An arginine on a loop stood out among the mostly acidic and nonpolar side chains of the site. It belonged to the target, a HEAT repeat domain-containing protein from Bacteroides, whose sequence here may cover only one domain.

Target: MDLRTQLATRFHIENIRELLHYIKEDERLREEIYRLIFDEDDIVSYQALWVCTHFSKPEVEWLTLKQDELIDAALTCPHSGKRRMLLNLLCQQQLADPPRVDLLDFCMERMVSRQEPAGVQSLCIKLAYQLTCSIPELQQELRTMLEIMEPELLVPAIRSVRKNTLKAIKAKKKKEHPNS

The starting design was a helical minibinder of 93 residues: HLSLEELDVINEAAYREVLAGYSDPRDREGARRIYETRAEYDRASSLRARDPGNEAIRARVARAYQRLLDLLEEYGLRRFLLQRAILVEEARQ

In silico complex, binder last:
């Protein structure tokens, strides 16, 4: 059974673990899974994304070569589940320096958007931290956006990510400016 | 923490600073709406701190918060909030 046909059927975590085993040994299979992210069938593309979110460090480093294409896909994807998976892949990568401003703007807008599911909002916060962590002026923008959020109105997942991100921002500021 | 009176001074100072940088009437109107909504949020939050179980006050906080988010999405004008954050941090030092 070819890979596309396999991904078009219901998938379980055991199927992903088996496939990841073969991907470590077969670069052609890895490239084929990546191309299926852009398949016309939402089941195929979603499950290809789901496999990719489980990549180990060597495969994530390889996937980073695709970063601009993955960013472009995330910014234009109308399917919220696939958008969540694309943002998840980007969170696992070493992001380009300087950061893409369009990705940062997207994350800043969508982390507080009522139109986005909590999973997308949470990943926007995580990704915004990665995009801003080396640029103090941008990190202050992120801190400001997080601090306007009303904690009592946040679902637990977002409340937790916000808290952890604010803690990380404060810890980094102390290392750079002790006694401030 | 900062009193409501201190926040009023800070909000006005942040608003004046940001408004000086805007010439487009749409941006100036957005800045005004965001400033007024932040001030209402601060006021409702102060009332909540004194009466935390009051559902009418909690609803007032939620409405101001949601309006603030809607204005930020519509206008994309984060500069007021950034300037306000700077002044709050200075006042706490």
């Amino acid at each position: 059974m070819d890979l596309r046909t396999q991904l078009a059927t219901r998938f379980h975590i055991e199927n992903i673990r088996e496939l990841l085993h073969y991907i470590k040994e077969d670069e052609r299979l890895r490239e084929e899974i990546y191309r299926l992210i852009f398949d016309e069938d939402d089941i195929v593309s979603y499950q290809a994304l789901w496999v990719c979110t489980h990549f180990s460090k060597p495969e994530v480093e390889w996937l980073t070569l695709k970063q601009d294409e993955l960013i472009d896909a995330a910014l234009t994807c109308p399917h919220s589940g696939k958008r969540r998976m694309l943002l998840n892949l980007l969170c696992q990568q070493q992001l380009a320096d300087p950061p893409r401003v369009d990705l940062l703007d997207f994350c800043m807008e969508r982390m507080v958007s009522r139109q986005e599911p909590a999973g997308v909002q949470s990943l926007c916060i995580k990704l915004a931290y990665q995009l801003t962590c080396s640029i103090p002026e941008l990190q202050q923008e992120l801190r400001t956006m997080l601090e306007i959020m009303e904690p009592e109105l946040l679902v637990p997942a977002i409340r937790s990510v916000r808290k952890n991100t604010l803690k990380a921002i404060k810890a980094k500021k102390k290392k750079e400016h002790p006694n401030s | 923490h900062l009193s409501l009176e201190e926040l009023d001074v800070i909000n006005e100072a942040a608003y004046r600073e940001v408004l000086a940088g805007y010439s487009d009437p749409r941006d100036r109107e957005g800045a005004r709406r965001i400033y007024e909504t932040r001030a209402e949020y601060d006021r409702a939050s102060s009332l909540r701190a004194r009466d935390p179980g009051n559902e009418a006050i909690r609803a007032r906080v939620a409405r101001a918060y949601q309006r603030l988010l809607d204005l930020l999405e519509e206008y994309g004008l984060r500069r007021f909030l950034l300037q306000r954050a700077i002044l709050v941090e200075e006042a706490r030092q």

All structures and outcomes below were computed predictions, and binding was never measured. Mutations always refer to the binder, and every residue numbered above 100 belongs to the target.

## Mutant 1: Y65L

Y65L underperformed the starting design in silico. On binder helix 3, Y65 had rested against target M149, E150 and L153 and hydrogen-bonded to the E150 backbone. With leucine, the binder could not be placed reliably. Leucine is nonpolar but lacks tyrosine's broad ring and hydroxyl, which probably suited this partly polar patch.

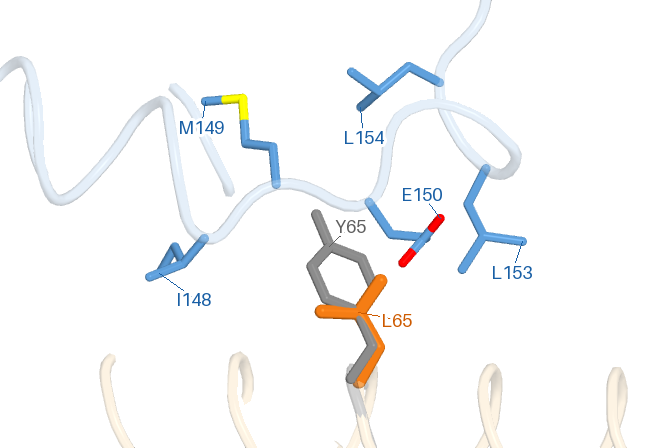
Y65L is overlaid on the earlier pose, with the old side chain gray, the new one orange, and target I148, M149, E150, L153 and L154 blue. The close-ups each come from a single predicted structure, whose polar contacts are dashed; the text follows the consensus of the predictions, so the two can differ.

## Mutant 2: Q66N

Q66N outperformed the starting design in silico by a wide margin and became the best design so far. Glutamine on helix 3 had simply leaned against R114, the target's loop arginine. Asparagine kept that contact and added two hydrogen bonds to R114, one involving backbone, although Y65 lost its bond to the E150 backbone. Shortening the side chain by one methylene apparently positioned the amide better.

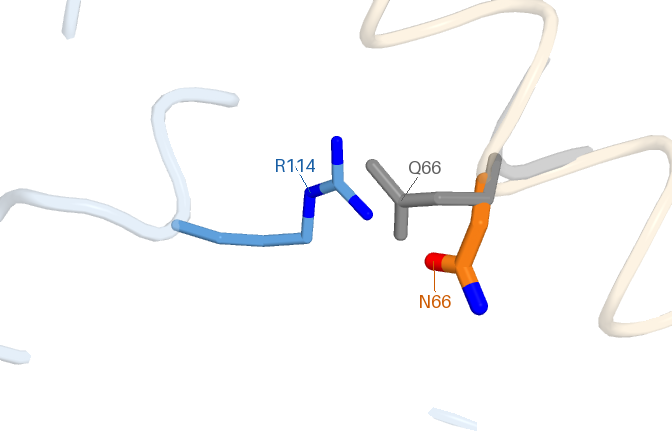
Q66N is shown beside target R114.

## Mutant 3: R58H+V61N+N66Y

Together, R58H+V61N+N66Y greatly underperformed the best design so far in silico. Along helix 3, R58 had formed a salt bridge with target E152, V61 had grazed E150, and N66 had hydrogen-bonded to R114. No dependable complex emerged. Losing the charge pair or replacing a small amide with a bulky ring might have been responsible, but the effects could not be separated.

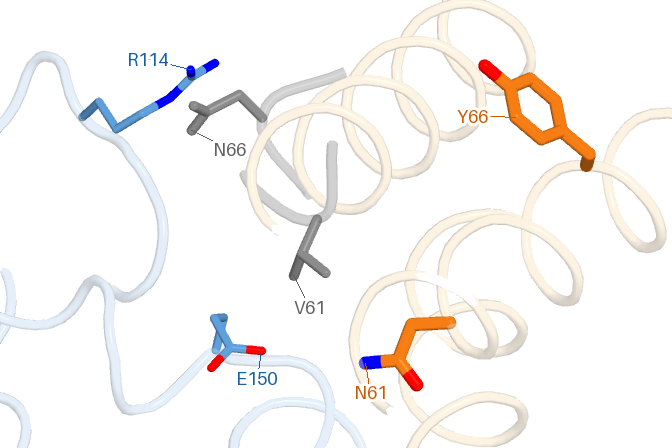
N66Y and V61N are overlaid on the earlier pose near target R114 and E150.

## Mutant 4: I86R

With I86R, the design underperformed in silico, and isoleucine stayed. Neither side chain at this helix 4 position made steady contact with the target, and Y65 regained its hydrogen bond to the E150 backbone. The contacts did not explain the decline.

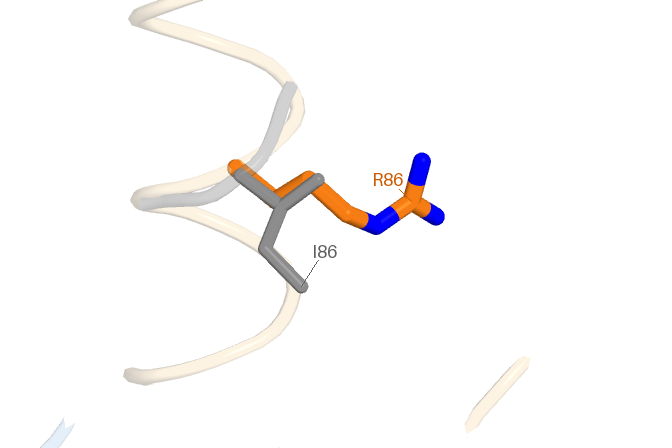
I86R is shown with no target residue close enough to draw.

## Mutant 5: E89Q

E89Q underperformed heavily in silico. On helix 4, the glutamate had formed salt bridges with target R143 and K173, whereas glutamine only brushed Q140. Because the two side chains are nearly the same size, the missing negative charge was the likely cause.

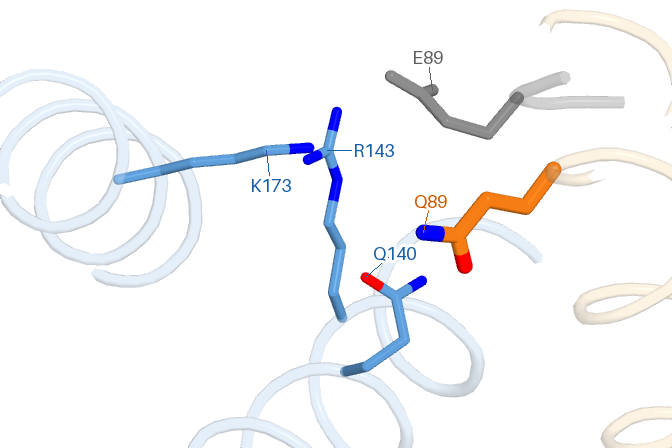
E89Q is shown with target Q140, R143 and K173.

## Mutant 6: L82I

L82I outperformed the best design so far in silico and was carried forward with Q66N. Leucine on helix 4 had touched target E141 and T144, while isoleucine touched only E141. Elsewhere, Y65 recovered its bond to the E150 backbone, D70 settled against R114, and E73 hydrogen-bonded to S113, although N66 lost a hydrogen bond to R114. Isoleucine branches closer to the backbone and may have adjusted how the whole binder sat.

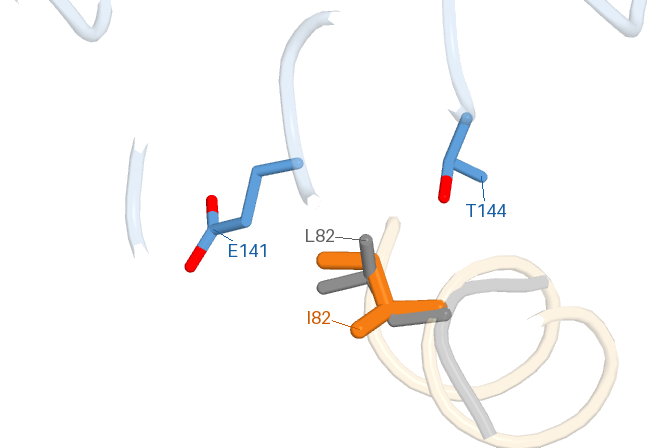
L82I is shown against target E141 and T144.

## Mutant 7: E89Q

Repeated in the design carrying I82, E89Q again underperformed by a large margin in silico. This time E89 had made only glancing contact with target R143, yet the mutant had no reliable placement. That contact hardly explained the loss, though longer-range attraction to the target's basic residues may have mattered.

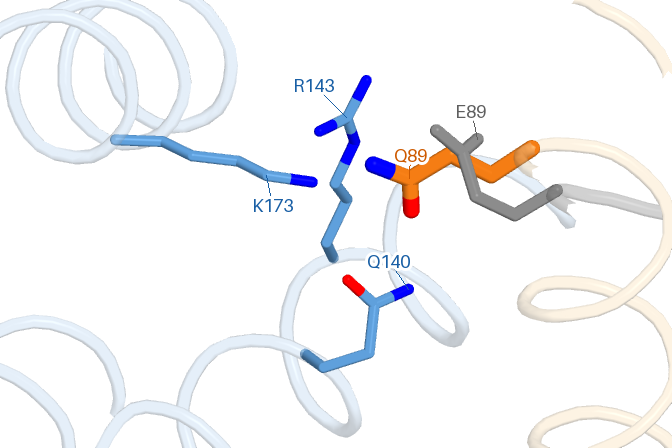
E89Q is shown near target Q140, R143 and K173.

## Mutant 8: R78N

R78N roughly matched the best design so far in silico and was not retained. Arginine on helix 4 had formed a salt bridge with target D105 and lain against M108 and M145, while asparagine made no lasting contact. Other contacts shifted both ways: Y65 reached I148 and N66 regained a bond to R114, for instance, but A62 left L153. Such exchanges may have offset the loss of a seemingly well-placed arginine.

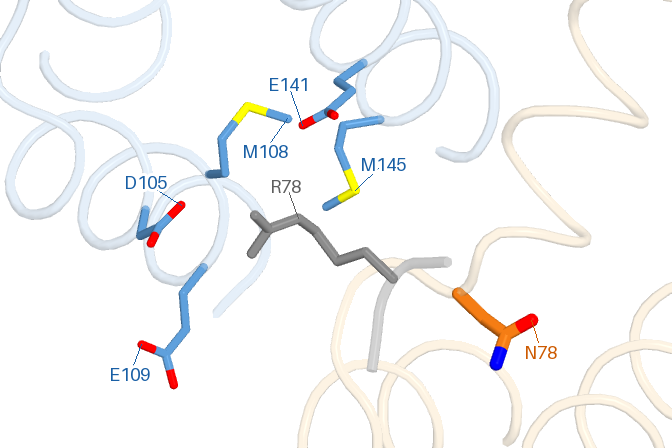
R78N is shown with target D105, M108, E109, E141 and M145.

## Mutant 9: N66D+R78E

The pair N66D+R78E severely underperformed in silico. N66 had contacted target R114 and R78 had paired with D105, but the mutant's position on the target was uncertain. Since removing R78 had been tolerated, plausible causes were repulsion between E78 and the acidic patch around D105, the loss of the amide at position 66, or both.

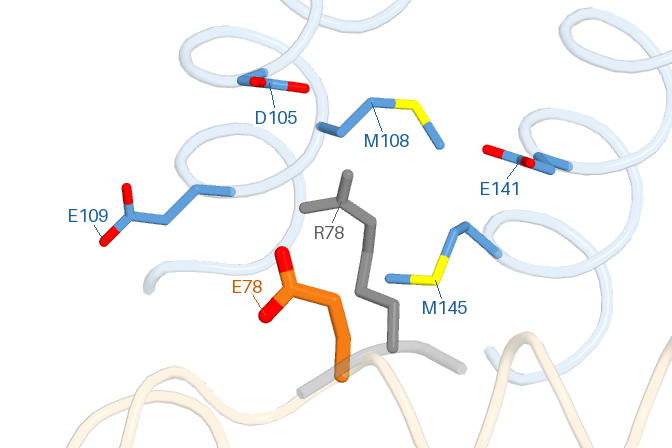
R78E is shown with target D105, M108, E109, E141 and M145.

## Mutant 10: Y65I

In silico, Y65I greatly underperformed the best design so far. Tyrosine had covered target M149, E150 and L153 and bonded to the E150 backbone, and isoleucine gave no trustworthy pose. Two aliphatic replacements had now fallen short, suggesting that nonpolar character alone could not replace tyrosine's shape and reach.

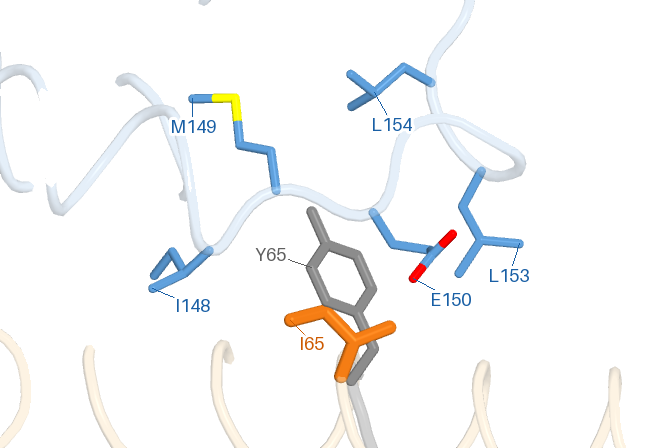
Y65I is overlaid on the earlier pose beside target I148, M149, E150, L153 and L154.

## Mutant 11: D70E

D70E underperformed in silico. Aspartate on helix 3 had both nestled against target R114 and formed a salt bridge with it, whereas glutamate kept only the bridge. The charge was unchanged, so the extra methylene probably spoiled the close fit.

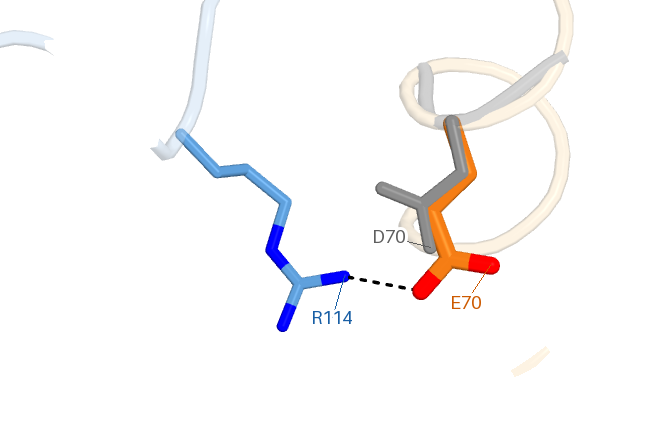
D70E is shown beside target R114.

## Mutant 12: L2P+R38Y+I86R

The combination L2P+R38Y+I86R outperformed the best design so far in silico, and all three mutations were kept. On helix 2, R38 had scarcely reached target I148, but tyrosine lay against it, and N66 regained a hydrogen bond to R114. Position 2, in a loop, and position 86 had no steady target contact before or after. An aromatic ring meeting a nonpolar side chain offered a plausible explanation, particularly as I86R alone had underperformed earlier, but no mutant isolated R38Y.

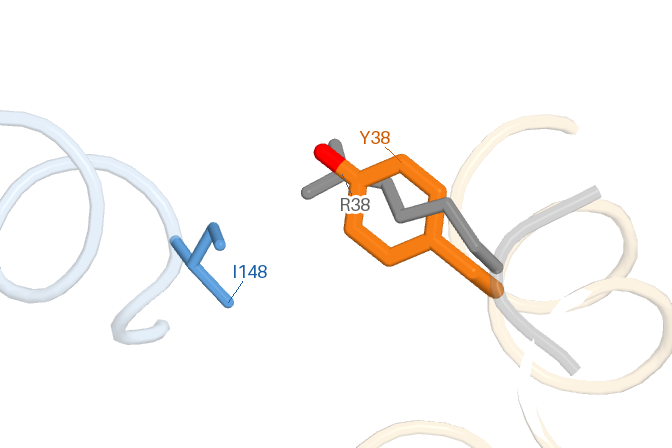
R38Y is shown beside target I148.

## Mutant 13: R48N

The R48N mutant underperformed in silico. From helix 2, arginine had formed salt bridges with target E150 and E152, while asparagine merely skimmed E152. The R58 bridge to E152 and an N66 hydrogen bond to R114 also disappeared. This acidic pair appeared to favor a long, positively charged partner.

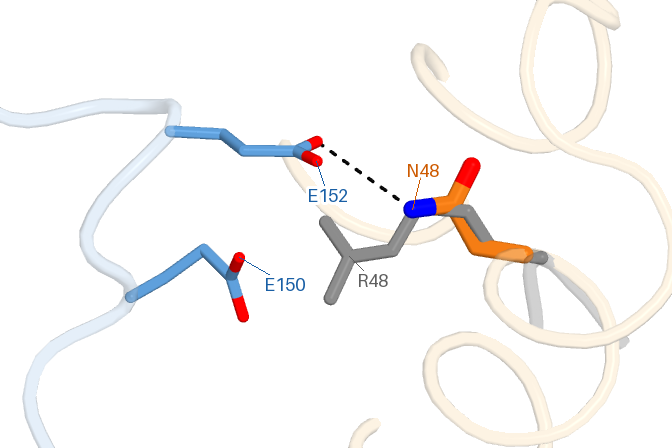
R48N is shown with target E150 and E152.

## Mutant 14: I82K

I82K underperformed sharply in silico. Isoleucine had by now been touching both E141 and M145 of the target. Lysine retained only the E141 contact and formed no salt bridge, despite the opposite charges. Binder L81 also lost I148, D70 lost its packing against R114, and E73 lost its bond to S113. A compact nonpolar residue here probably helped seat the wider interface.

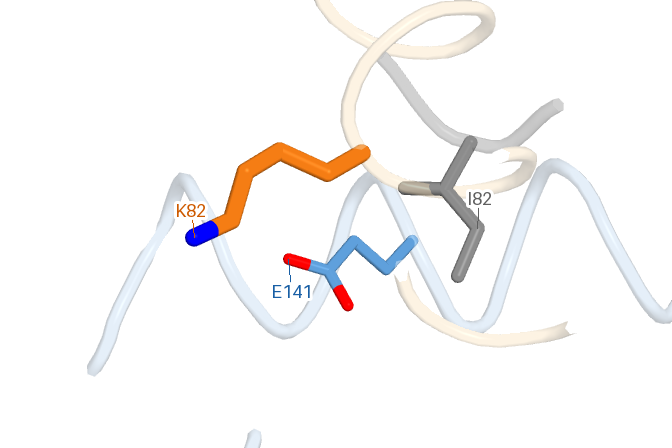
I82K is shown near target E141, with the old binder overlaid on the new pose.

## Mutant 15: N11H+R84L

N11H+R84L outperformed the best design so far in silico, and both mutations were retained. Neither position 11 on helix 1 nor position 84 on helix 4 steadily touched the target, before or after. Nevertheless, binder Y41 and A85 gained contact with target I148, and R79 with E141, while N66 and D70 lost some contacts with R114. An indirect change in helix packing was possible, but neither mutation could be credited alone.

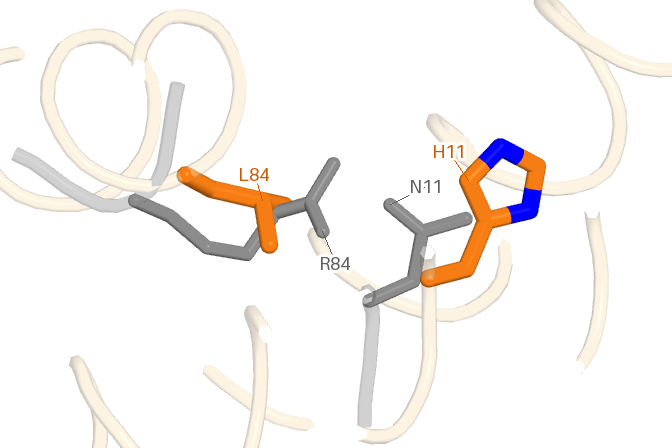
N11H and R84L are shown with no target residue close enough to draw.

## The resulting design

Mutant 15 was the best design overall. It carried L2P+N11H+R38Y+Q66N+L82I+R84L+I86R, far outperformed the start in silico, and had a confidently predicted interface.

Final design: HPSLEELDVIHEAAYREVLAGYSDPRDREGARRIYETYAEYDRASSLRARDPGNEAIRARVARAYNRLLDLLEEYGLRRFLIQLARLVEEARQ

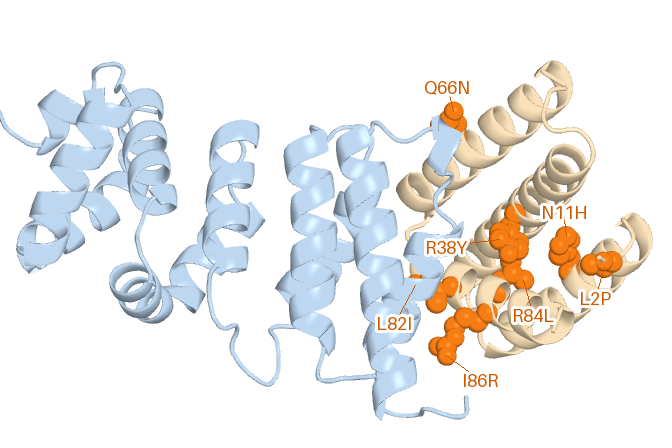
The final complex is shown with the target pale blue, the binder pale orange, and side chains that differ from the start as orange spheres.

## What the predictions favored

The predictions favored a nonpolar center bordered by matched charges. Binder Y65 covered target M149, E150 and L153 and was preferred to both leucine and isoleucine. At position 82, against target E141, T144 and M145, isoleucine was preferred to leucine and especially to lysine. Binder Y41, L81 and A85 surrounded target I148, although these positions were never varied.

Beside target R114, short polar side chains did best: asparagine at 66 and aspartate at 70. Target E150 and E152 favored arginine at 48, with R58 supplying another bridge to E152, while the region around target R143 favored glutamate at 89. Position 78 tolerated a neutral amide.

The changes to avoid, by these predictions, were replacing the ring at 65 with a branched aliphatic side chain, lengthening 66 or 70, neutralizing 48 or 89, placing lysine at 82, and making 66 and 78 acidic together.